# Fitting a nanobody to the charged loops of a RelE/StbE toxin

A surface crowded with both positive and negative charges is awkward to bind. Polar groups that give up water need new partners, and a charge that suits one neighbour may repel the next. That is the problem on this RelE/StbE replicon stabilization toxin from Archaeoglobales, where charged loops surround a few aromatic side chains.

Target sequence: MKRSKENFRVRLSPKAKKFLNKLPKNDRERILSVLGALRENPFSLNIRKLEGTEFHRVRAGRIYRIIIHIDWENRIVVVFKIDKREKVYDRL

Starting nanobody: QVQLVETGGGLVQPGGSLRLSCTASGFTISDYSVTWYRQAPGKQRELVAVIFRGSGSSNYTDSVRGRFTISRDNTKNMVYLQMNSLKPEDTAVYYCNVGSSDSWGQGTQVTVSS

Predicted complex (target, then binder):
């Protein structure tokens, strides 16, 4: 089974990139692993719709959430925001 | 008017099969990638499957891979979700969607119960 034929490109917003770069190593590696899974096959993750928006949410462990926009036509996942679950939905 | 209507839900026993239909009116369904989502009581909608515009290639969440098949019939302006080997955890309201639209139909209820 070849996973590479369904690869997505992953783009991070400046805000998401800044948040990621400030994390402790172990937390950053956990999030990077989820971003890798988004690239290889987003369907390997539990993707939930954020009602009333065009965004979806993916978990990264118990603490972090990743807010994404999926461009199905171009196979691009835009990482809009990464934050702790308590804060990530602020100002969406 | 632009609409998607989901039909084909029902009550089945574990191991059973159902075919859901997503009927487009007011636009050409093959111009879009079409997704299926499902929502169990008290949960957020989760992504289940996609059929991509053009190629018609498809993908599925791991929990349904090998059991569900998404397909498109352009002559009928429809997308289908064939669900085999149904399990109680597949119980949900199922919705189809185009692109990343936040416009949802009524959905169709699938209940898998002994």
């Amino acid at each position: 089974m070849k996973r590479s034929k369904e690869n997505f490109r992953v783009r991070l917003s400046p805000k998401a990139k800044k948040f990621l770069n400030k994390l402790p190593k172990n937390d950053r590696e956990r999030i990077l692993s989820v971003l890798g899974a988004l690239r290889e096959n987003p369907f390997s993750l539990n993707i939930r719709k954020l009602e009333g928006t065009e965004f979806h949410r993916v978990r990264a462990g118990r603490i972090y959430r990743i807010i994404i926009h999926i461009d199905w036509e171009n196979r691009i996942v835009v990482v809009f925001k990464i934050d702790k679950r308590e804060k990530v939905y602020d100002r969406l | 008017q632009v609409q998607l209507v989901e039909t084909g839900g029902g009550l089945v026993q574990p191991g059973g099969s159902l075919r859901l239909s997503c009927t487009a009116s007011g636009f050409t369904i093959s111009d879009y990638s079409v997704t299926w989502y499902r929502q169990a009581p008290g949960k957020q909608r989760e992504l289940v499957a996609v059929i991509f515009r053009g190629s018609g290639s498809s993908n599925y969440t791991d929990s349904v891979r090998g059991r569900f098949t998404i397909s498109r019939d352009n002559t009928k302006n429809m997308v289908y979700l064939q669900m085999n080997s149904l399990k109680p955890e597949d119980t949900a309201v199922y919705y189809c969607n185009v692109g990343s639209s936040d416009s949802w139909g009524q959905g169709t209820q699938v209940t898998v119960s002994s």

Numbering runs sequentially along each chain, not by an antibody scheme. All structures and outcomes here come from computer prediction, not from an assay.

At the start, the binder's T35, L47, V50 and F52 gather around target W72, with target F43 and F8 alongside. The binder's framework and CDR3 follow the target loop from I47 to T53, while binder S33 and R53 engage target E73. Each mutant is compared with the parent, the best design so far.

## Mutant 1: S33Y + N59Y

Q: Does S33Y + N59Y favour predicted binding or disfavour it?

A: Disfavours it strongly, so the parent stays. Binder S33 in CDR1 hydrogen-bonds to target E73, and binder N59 in CDR2 bonds to target N41 while resting against target F43. With the tyrosines, the complex cannot be modelled reliably. Large rings may not fit where short polar groups sat, though either replacement could be responsible.

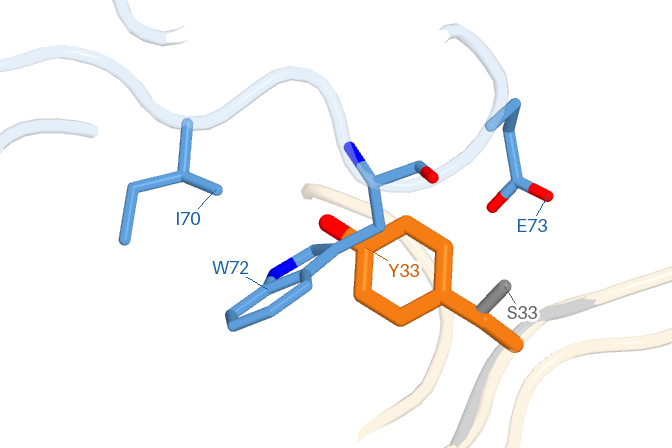
S33Y laid onto the parent's pose near target I70, W72 and E73, with the old side chain gray, the new one orange and target residues blue. In every panel, a dashed line is a polar contact in that particular model; only those that persist from model to model count as bonds in the text.

## Mutant 2: F52Y + S55G

Q: Is F52Y + S55G expected to weaken or strengthen the binder's grip?

A: Strengthen it, and this mutant becomes the parent. In CDR2, binder F52 lies against target F8, W72 and R75. Tyrosine keeps the W72 and R75 contacts and adds a hydrogen bond to target E6, while G55 gives up only serine's faint touch on target R75.

Elsewhere, binder S100 and S101 gain backbone bonds to target K49, and S100 bonds to target W72, although binder R45 loses its packing against target E51. A ring tipped with a hydroxyl plausibly suits an aromatic patch with an acidic rim, but the glycine may contribute too.

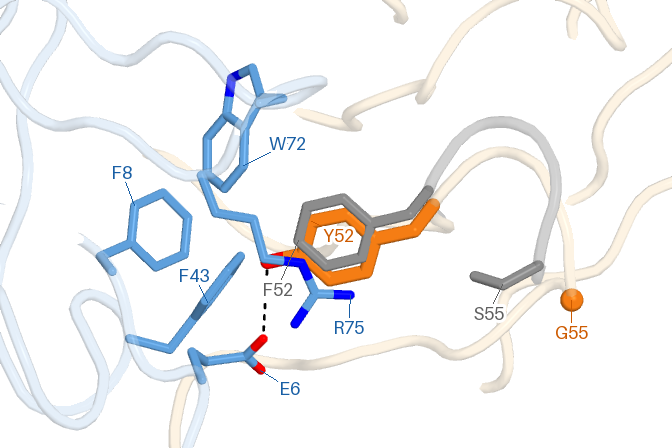
F52Y + S55G with target E6, F8, F43, W72 and R75.

## Mutant 3: S33D + T35A

Q: Would S33D + T35A tighten or loosen the modelled grip?

A: Loosen it greatly, and the pair is dropped. In the parent, binder S33 bonds to target E73 and binder T35 leans on target W72. The mutant has no dependable bound structure. Aspartate would put a negative charge beside a glutamate and alanine would cover less of the tryptophan, so both are suspects.

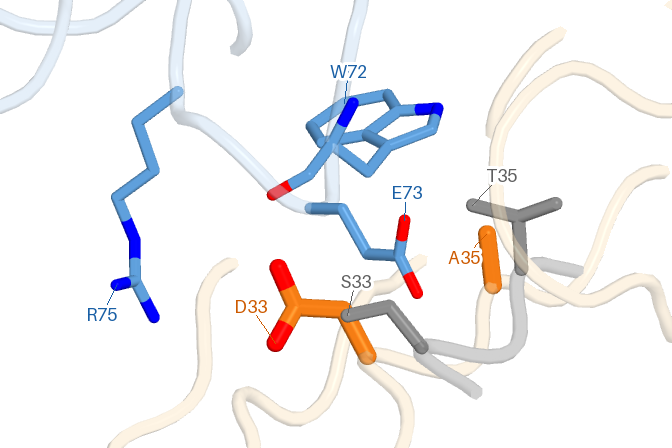
S33D + T35A near target W72, E73 and R75.

## Mutant 4: Y52K + S100Y

Q: How does Y52K + S100Y affect the predicted bound state?

A: It is heavily destabilised, and the parent stands. Binder Y52 spans target E6, W72 and R75, while binder S100 in CDR3 hydrogen-bonds to target K49, I70 and W72. No trustworthy arrangement emerges for the mutant. Lysine could pair with E6, but it lacks a flat face and would sit near R75. Tyrosine may also be too big for the serine's place.

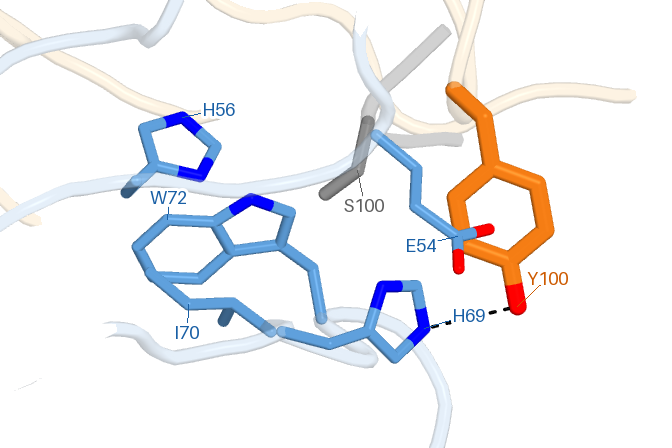
S100Y near target E54, H56, H69, I70 and W72.

## Mutant 5: D31K + G54K

Q: Is the D31K + G54K variant predicted to hold the target more tightly?

A: Seemingly yes, and it becomes the parent. Binder position 31 in CDR1 has no lasting target contact before or after. Binder position 54 in CDR2 goes from none to grazing target R75, and binder Y37 newly meets target K49. These contacts explain little. The added positive charge might complement acidic residues such as target E73 from a distance, but neither lysine forms a salt bridge.

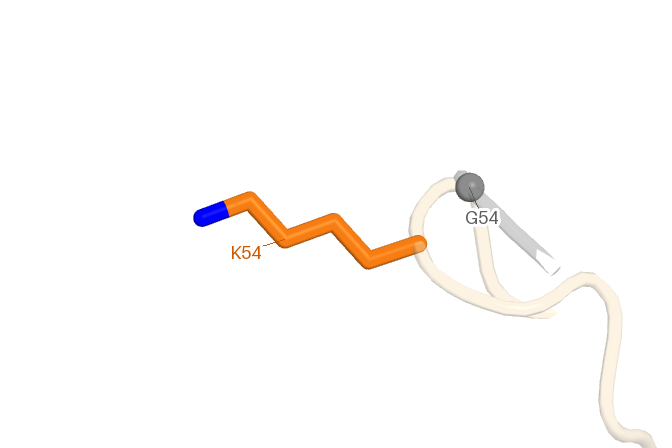
G54K, with no target residue close enough to be drawn.

## Mutant 6: Y52W + G99P

Q: In the model, does Y52W + G99P favour binding or disfavour it?

A: Disfavours it, so neither is kept. Binder W52 still covers target F8, W72 and R75, but trades tyrosine's bond to target E6 for one to the W72 backbone. Binder P99 in CDR3 reaches target W72, which glycine did not.

Meanwhile binder N59 loses its bonds to target E6 and N41, binder S100 loses its bond to target I70, and binder K43 nears the like-charged target R48. Extra packing apparently fails to repay the disturbed polar network.

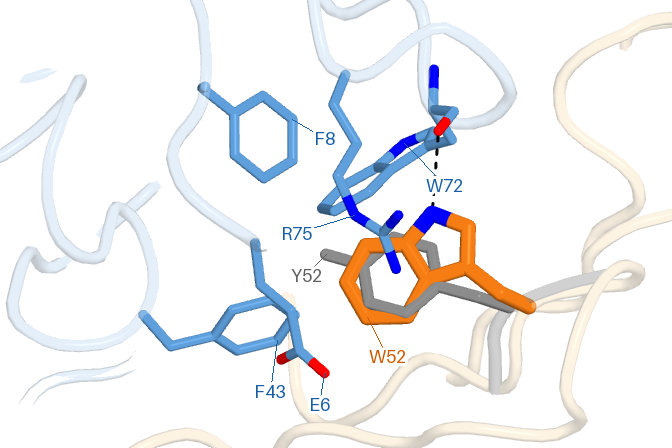
Y52W with target E6, F8, F43, W72 and R75.

## Mutant 7: G99K + D102S

Q: Does G99K + D102S weaken or strengthen the computed grip?

A: Strengthens it, making this the new parent. Binder D102 in CDR3 bonds to the backbone of target G52 but sits close to the negative target E51. Serine gives up that bond and sheds the charge while staying against target G52 and T53. Binder K99, like the glycine before it, has no persistent contact. Relief of repulsion is a reasonable inference, though both replacements make the loop more positive and their effects cannot be separated.

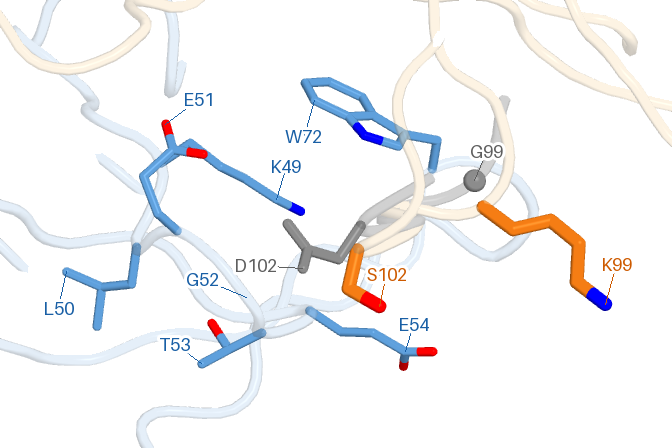
D102S + G99K with the target loop from K49 to E54 and target W72.

## Mutant 8: Y52T + N59P

Q: Would Y52T + N59P be expected to tighten or loosen the grip?

A: Loosen it sharply, so the parent remains. Binder Y52 and N59 both hydrogen-bond to target E6, and N59 also meets target N41 and F43. The mutant docks differently, with T52 against target R91 and L92 and P59 out of contact. Removing both the ring and the amide probably leaves too little to hold CDR2 at its original patch.

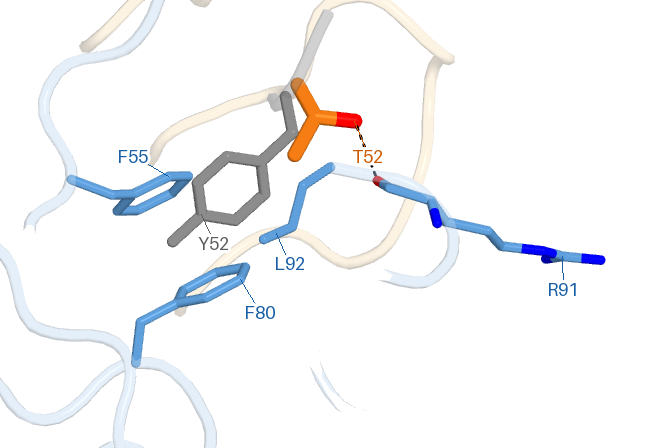
Y52T near target F55, F80, R91 and L92, with the old binder laid onto the new pose.

## Mutant 9: Y52N + S100R

Q: What does Y52N + S100R do to the modelled bound state?

A: It destabilises it severely, and the pair is set aside. The prediction settles on no credible complex. Asparagine can hydrogen-bond, but is unlikely to reach target E6 and cover target W72 and R75 as binder Y52 does. Arginine also puts a long, charged chain where binder S100 makes short bonds to target I70 and W72.

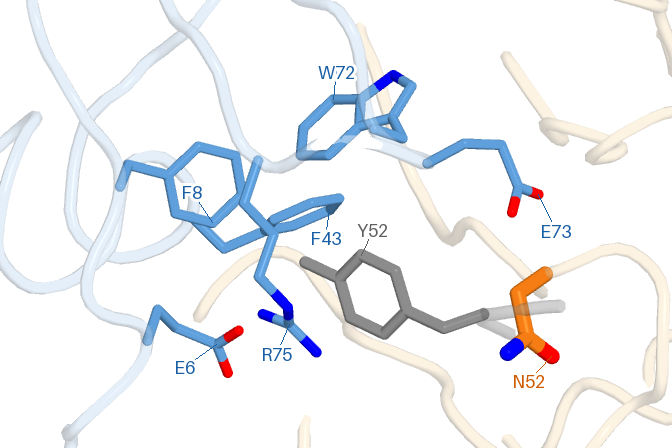
Y52N near target E6, F8, F43, W72, E73 and R75.

## Mutant 10: S33M + V50T

Q: Does the S33M + V50T variant hold on more tightly in the prediction?

A: Seemingly not; its grip loosens drastically, and the parent is retained. The binder's placement becomes uncertain. Methionine removes the hydroxyl that binder S33 offers target E73, while threonine adds one where binder V50 in CDR2 touches target F43 and W72. Each position plausibly receives the chemistry that the other needs.

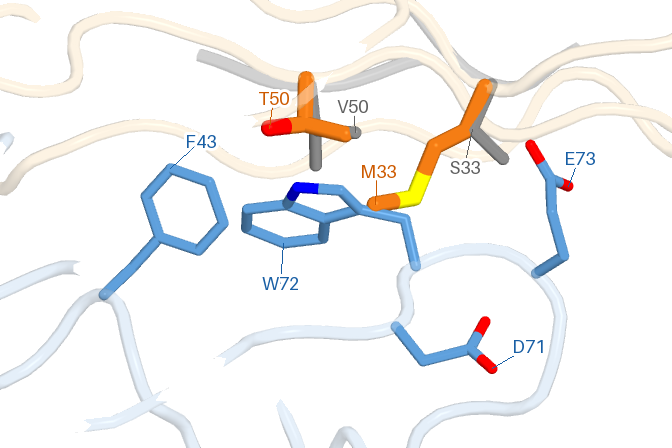
S33M + V50T laid onto the parent's pose near target F43, D71, W72 and E73.

## Mutant 11: N59M + S100I

Q: Is N59M + S100I predicted to favour binding or disfavour it?

A: Disfavours it by a wide margin, so nothing carries forward. The model cannot place this mutant with confidence. Binder N59 bonds to target E6 and N41, and binder S100 to target I70 and W72. Hydrocarbon-rich side chains cannot substitute for those polar groups, which may leave their partners unsatisfied.

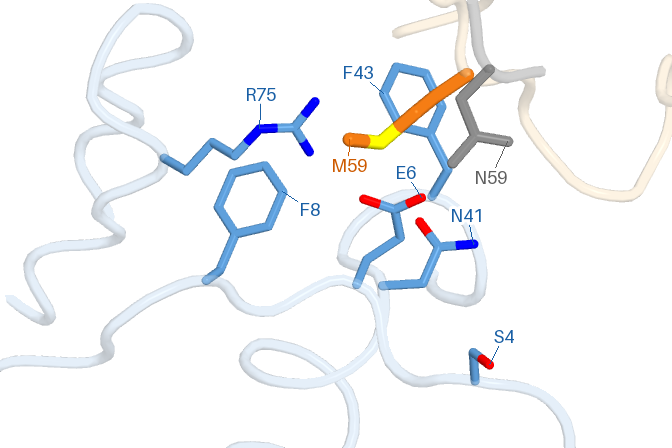
N59M near target S4, E6, F8, N41, F43 and R75.

## Mutant 12: S100V + S101R

Q: Should we expect S100V + S101R to weaken or strengthen the grip?

A: Weaken it greatly, and the parent stays. Both binder serines make backbone bonds to target K49, whereas neither replacement keeps a stable contact. Binder Y37 also leaves target K49 and H56, and binder S102 leaves target G52. Larger side chains seem to push CDR3 away, so even backbone bonds can depend on side-chain choice.

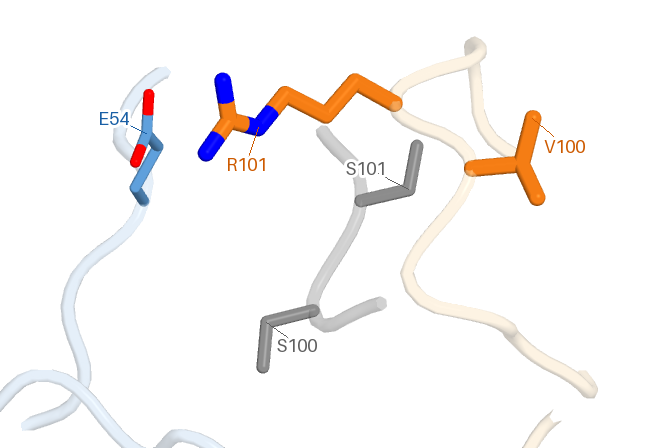
S100V + S101R with target E54, the old binder laid onto the new pose.

## Mutant 13: Y32V + S100L

Q: Would Y32V + S100L tighten or loosen the predicted grip?

A: Loosen it substantially, so both are discarded. Binder position 32 in CDR1 only brushes target E73 either way. Binder L100 loses serine's bonds to target K49, I70 and W72, binder Y37 and S101 let go of target K49, and binder S102 parts from target G52. The pattern points towards the leucine without clearing the valine.

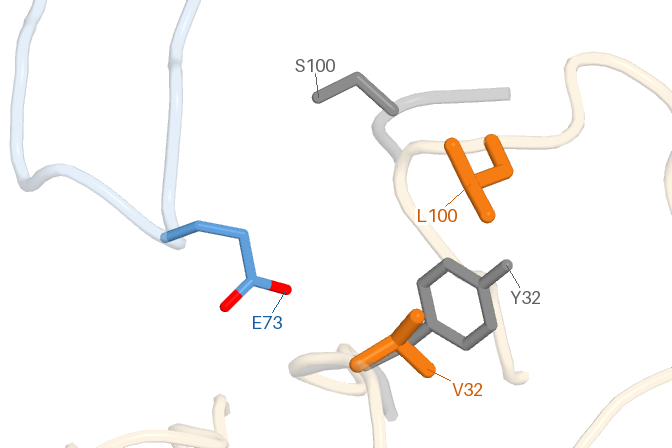
S100L + Y32V with target E73, the old binder laid onto the new pose.

## Mutant 14: Y32H + S57A

Q: How would you characterise the computed impact of Y32H + S57A on the bound state?

A: It is greatly destabilised, and the parent holds. Before and after, binder position 32 skims target E73 and binder position 57 in CDR2 skims target R75. Binder T61 even gains contact with target F43. The contacts do not explain this loss.

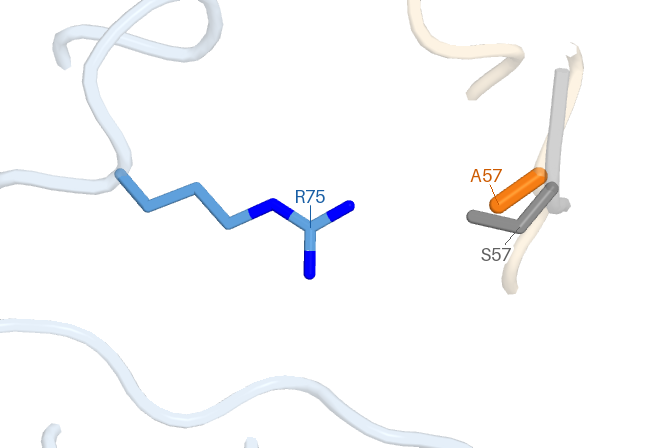
S57A near target R75.

## Mutant 15: R53N + S101Y

Q: Is the R53N + S101Y variant modelled as holding on more tightly?

A: Seemingly not; its grip is far looser, and it is dropped. Binder R53 in CDR2 forms a salt bridge with target E73, which neutral N53 hardly reaches. Binder Y101 loses serine's backbone bond to target K49.

Binder S33 also loses a bond to target E73, binder S100 one to target I70, and binder Y37 its contact with target K49. New contacts from binder T61 and R65 to target F43 and M1, respectively, apparently cannot compensate.

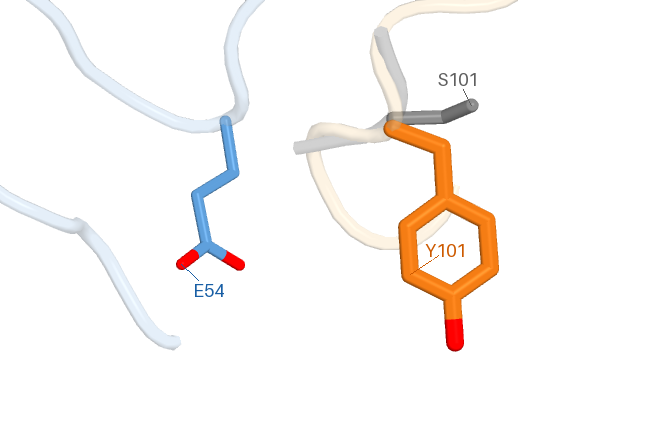
S101Y near target E54.

## Mutant 16: Y32L + S100D

Q: Does Y32L + S100D favour or disfavour computed binding?

A: Disfavours it, so the parent is kept. Binder L32, like tyrosine, scarcely meets target E73. Binder D100 retains the backbone bond to target K49 and rests against target H56, but loses the bonds to target I70 and W72. Binder S101 also releases target K49. The loss is milder than with the other mutants at 100, perhaps because aspartate is short and polar, although the accompanying replacements differ.

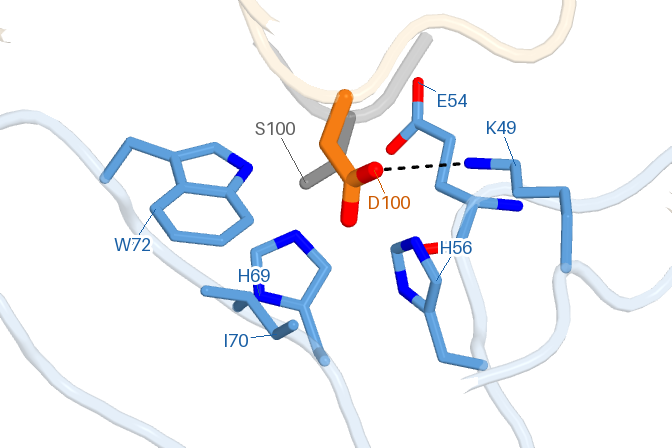
S100D with target K49, E54, H56, H69, I70 and W72.

## What this target wants

The best design is mutant 7, which carries D31K + F52Y + G54K + S55G + G99K + D102S. Its predicted binding is far better than the starting nanobody's, and its interface is modelled with confidence.

Final sequence: QVQLVETGGGLVQPGGSLRLSCTASGFTISKYSVTWYRQAPGKQRELVAVIYRKGGSSNYTDSVRGRFTISRDNTKNMVYLQMNSLKPEDTAVYYCNVKSSSSWGQGTQVTVSS

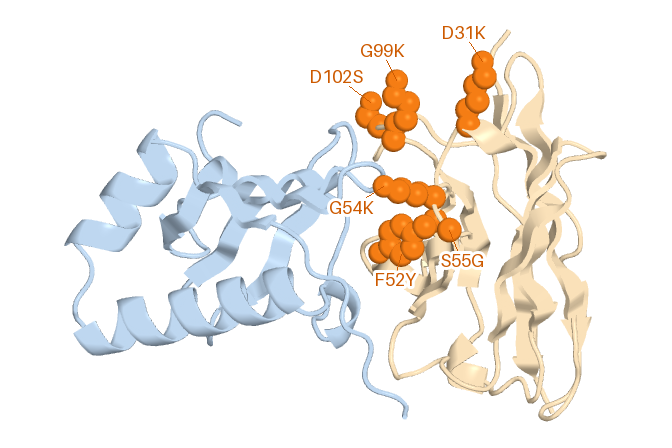
The final complex, with the target pale blue, the binder pale orange and side chains that differ from the start as orange spheres.

Replacements came in pairs, so preferences at single positions are inferences. Around target W72 and F43, the predictions favour keeping binder T35, L47 and V50 for packing. They favour tyrosine at binder 52, which covers target W72 and shares target E6 with binder N59. Target E73 appears best served by a small hydroxyl at binder 33 and a positive charge at binder 53.

Along the target's K49 loop, the predictions favour small, neutral serines at binder 100 to 102. Binder framework residues Y37, Q44, R45, E46 and W104 also carry this side of the interface, though no mutant tests them. Lysines at binder 31, 54 and 99 accompany predicted gains with little direct contact.

The predictions argue against bulk at binder 33, 100 and 101, against losing the ring at 52 or the amide at 59, and against acidic side chains beside target E51 or E73. Binder Y32 is also best left alone, since every mutant that replaces it fares worse despite its faint contact.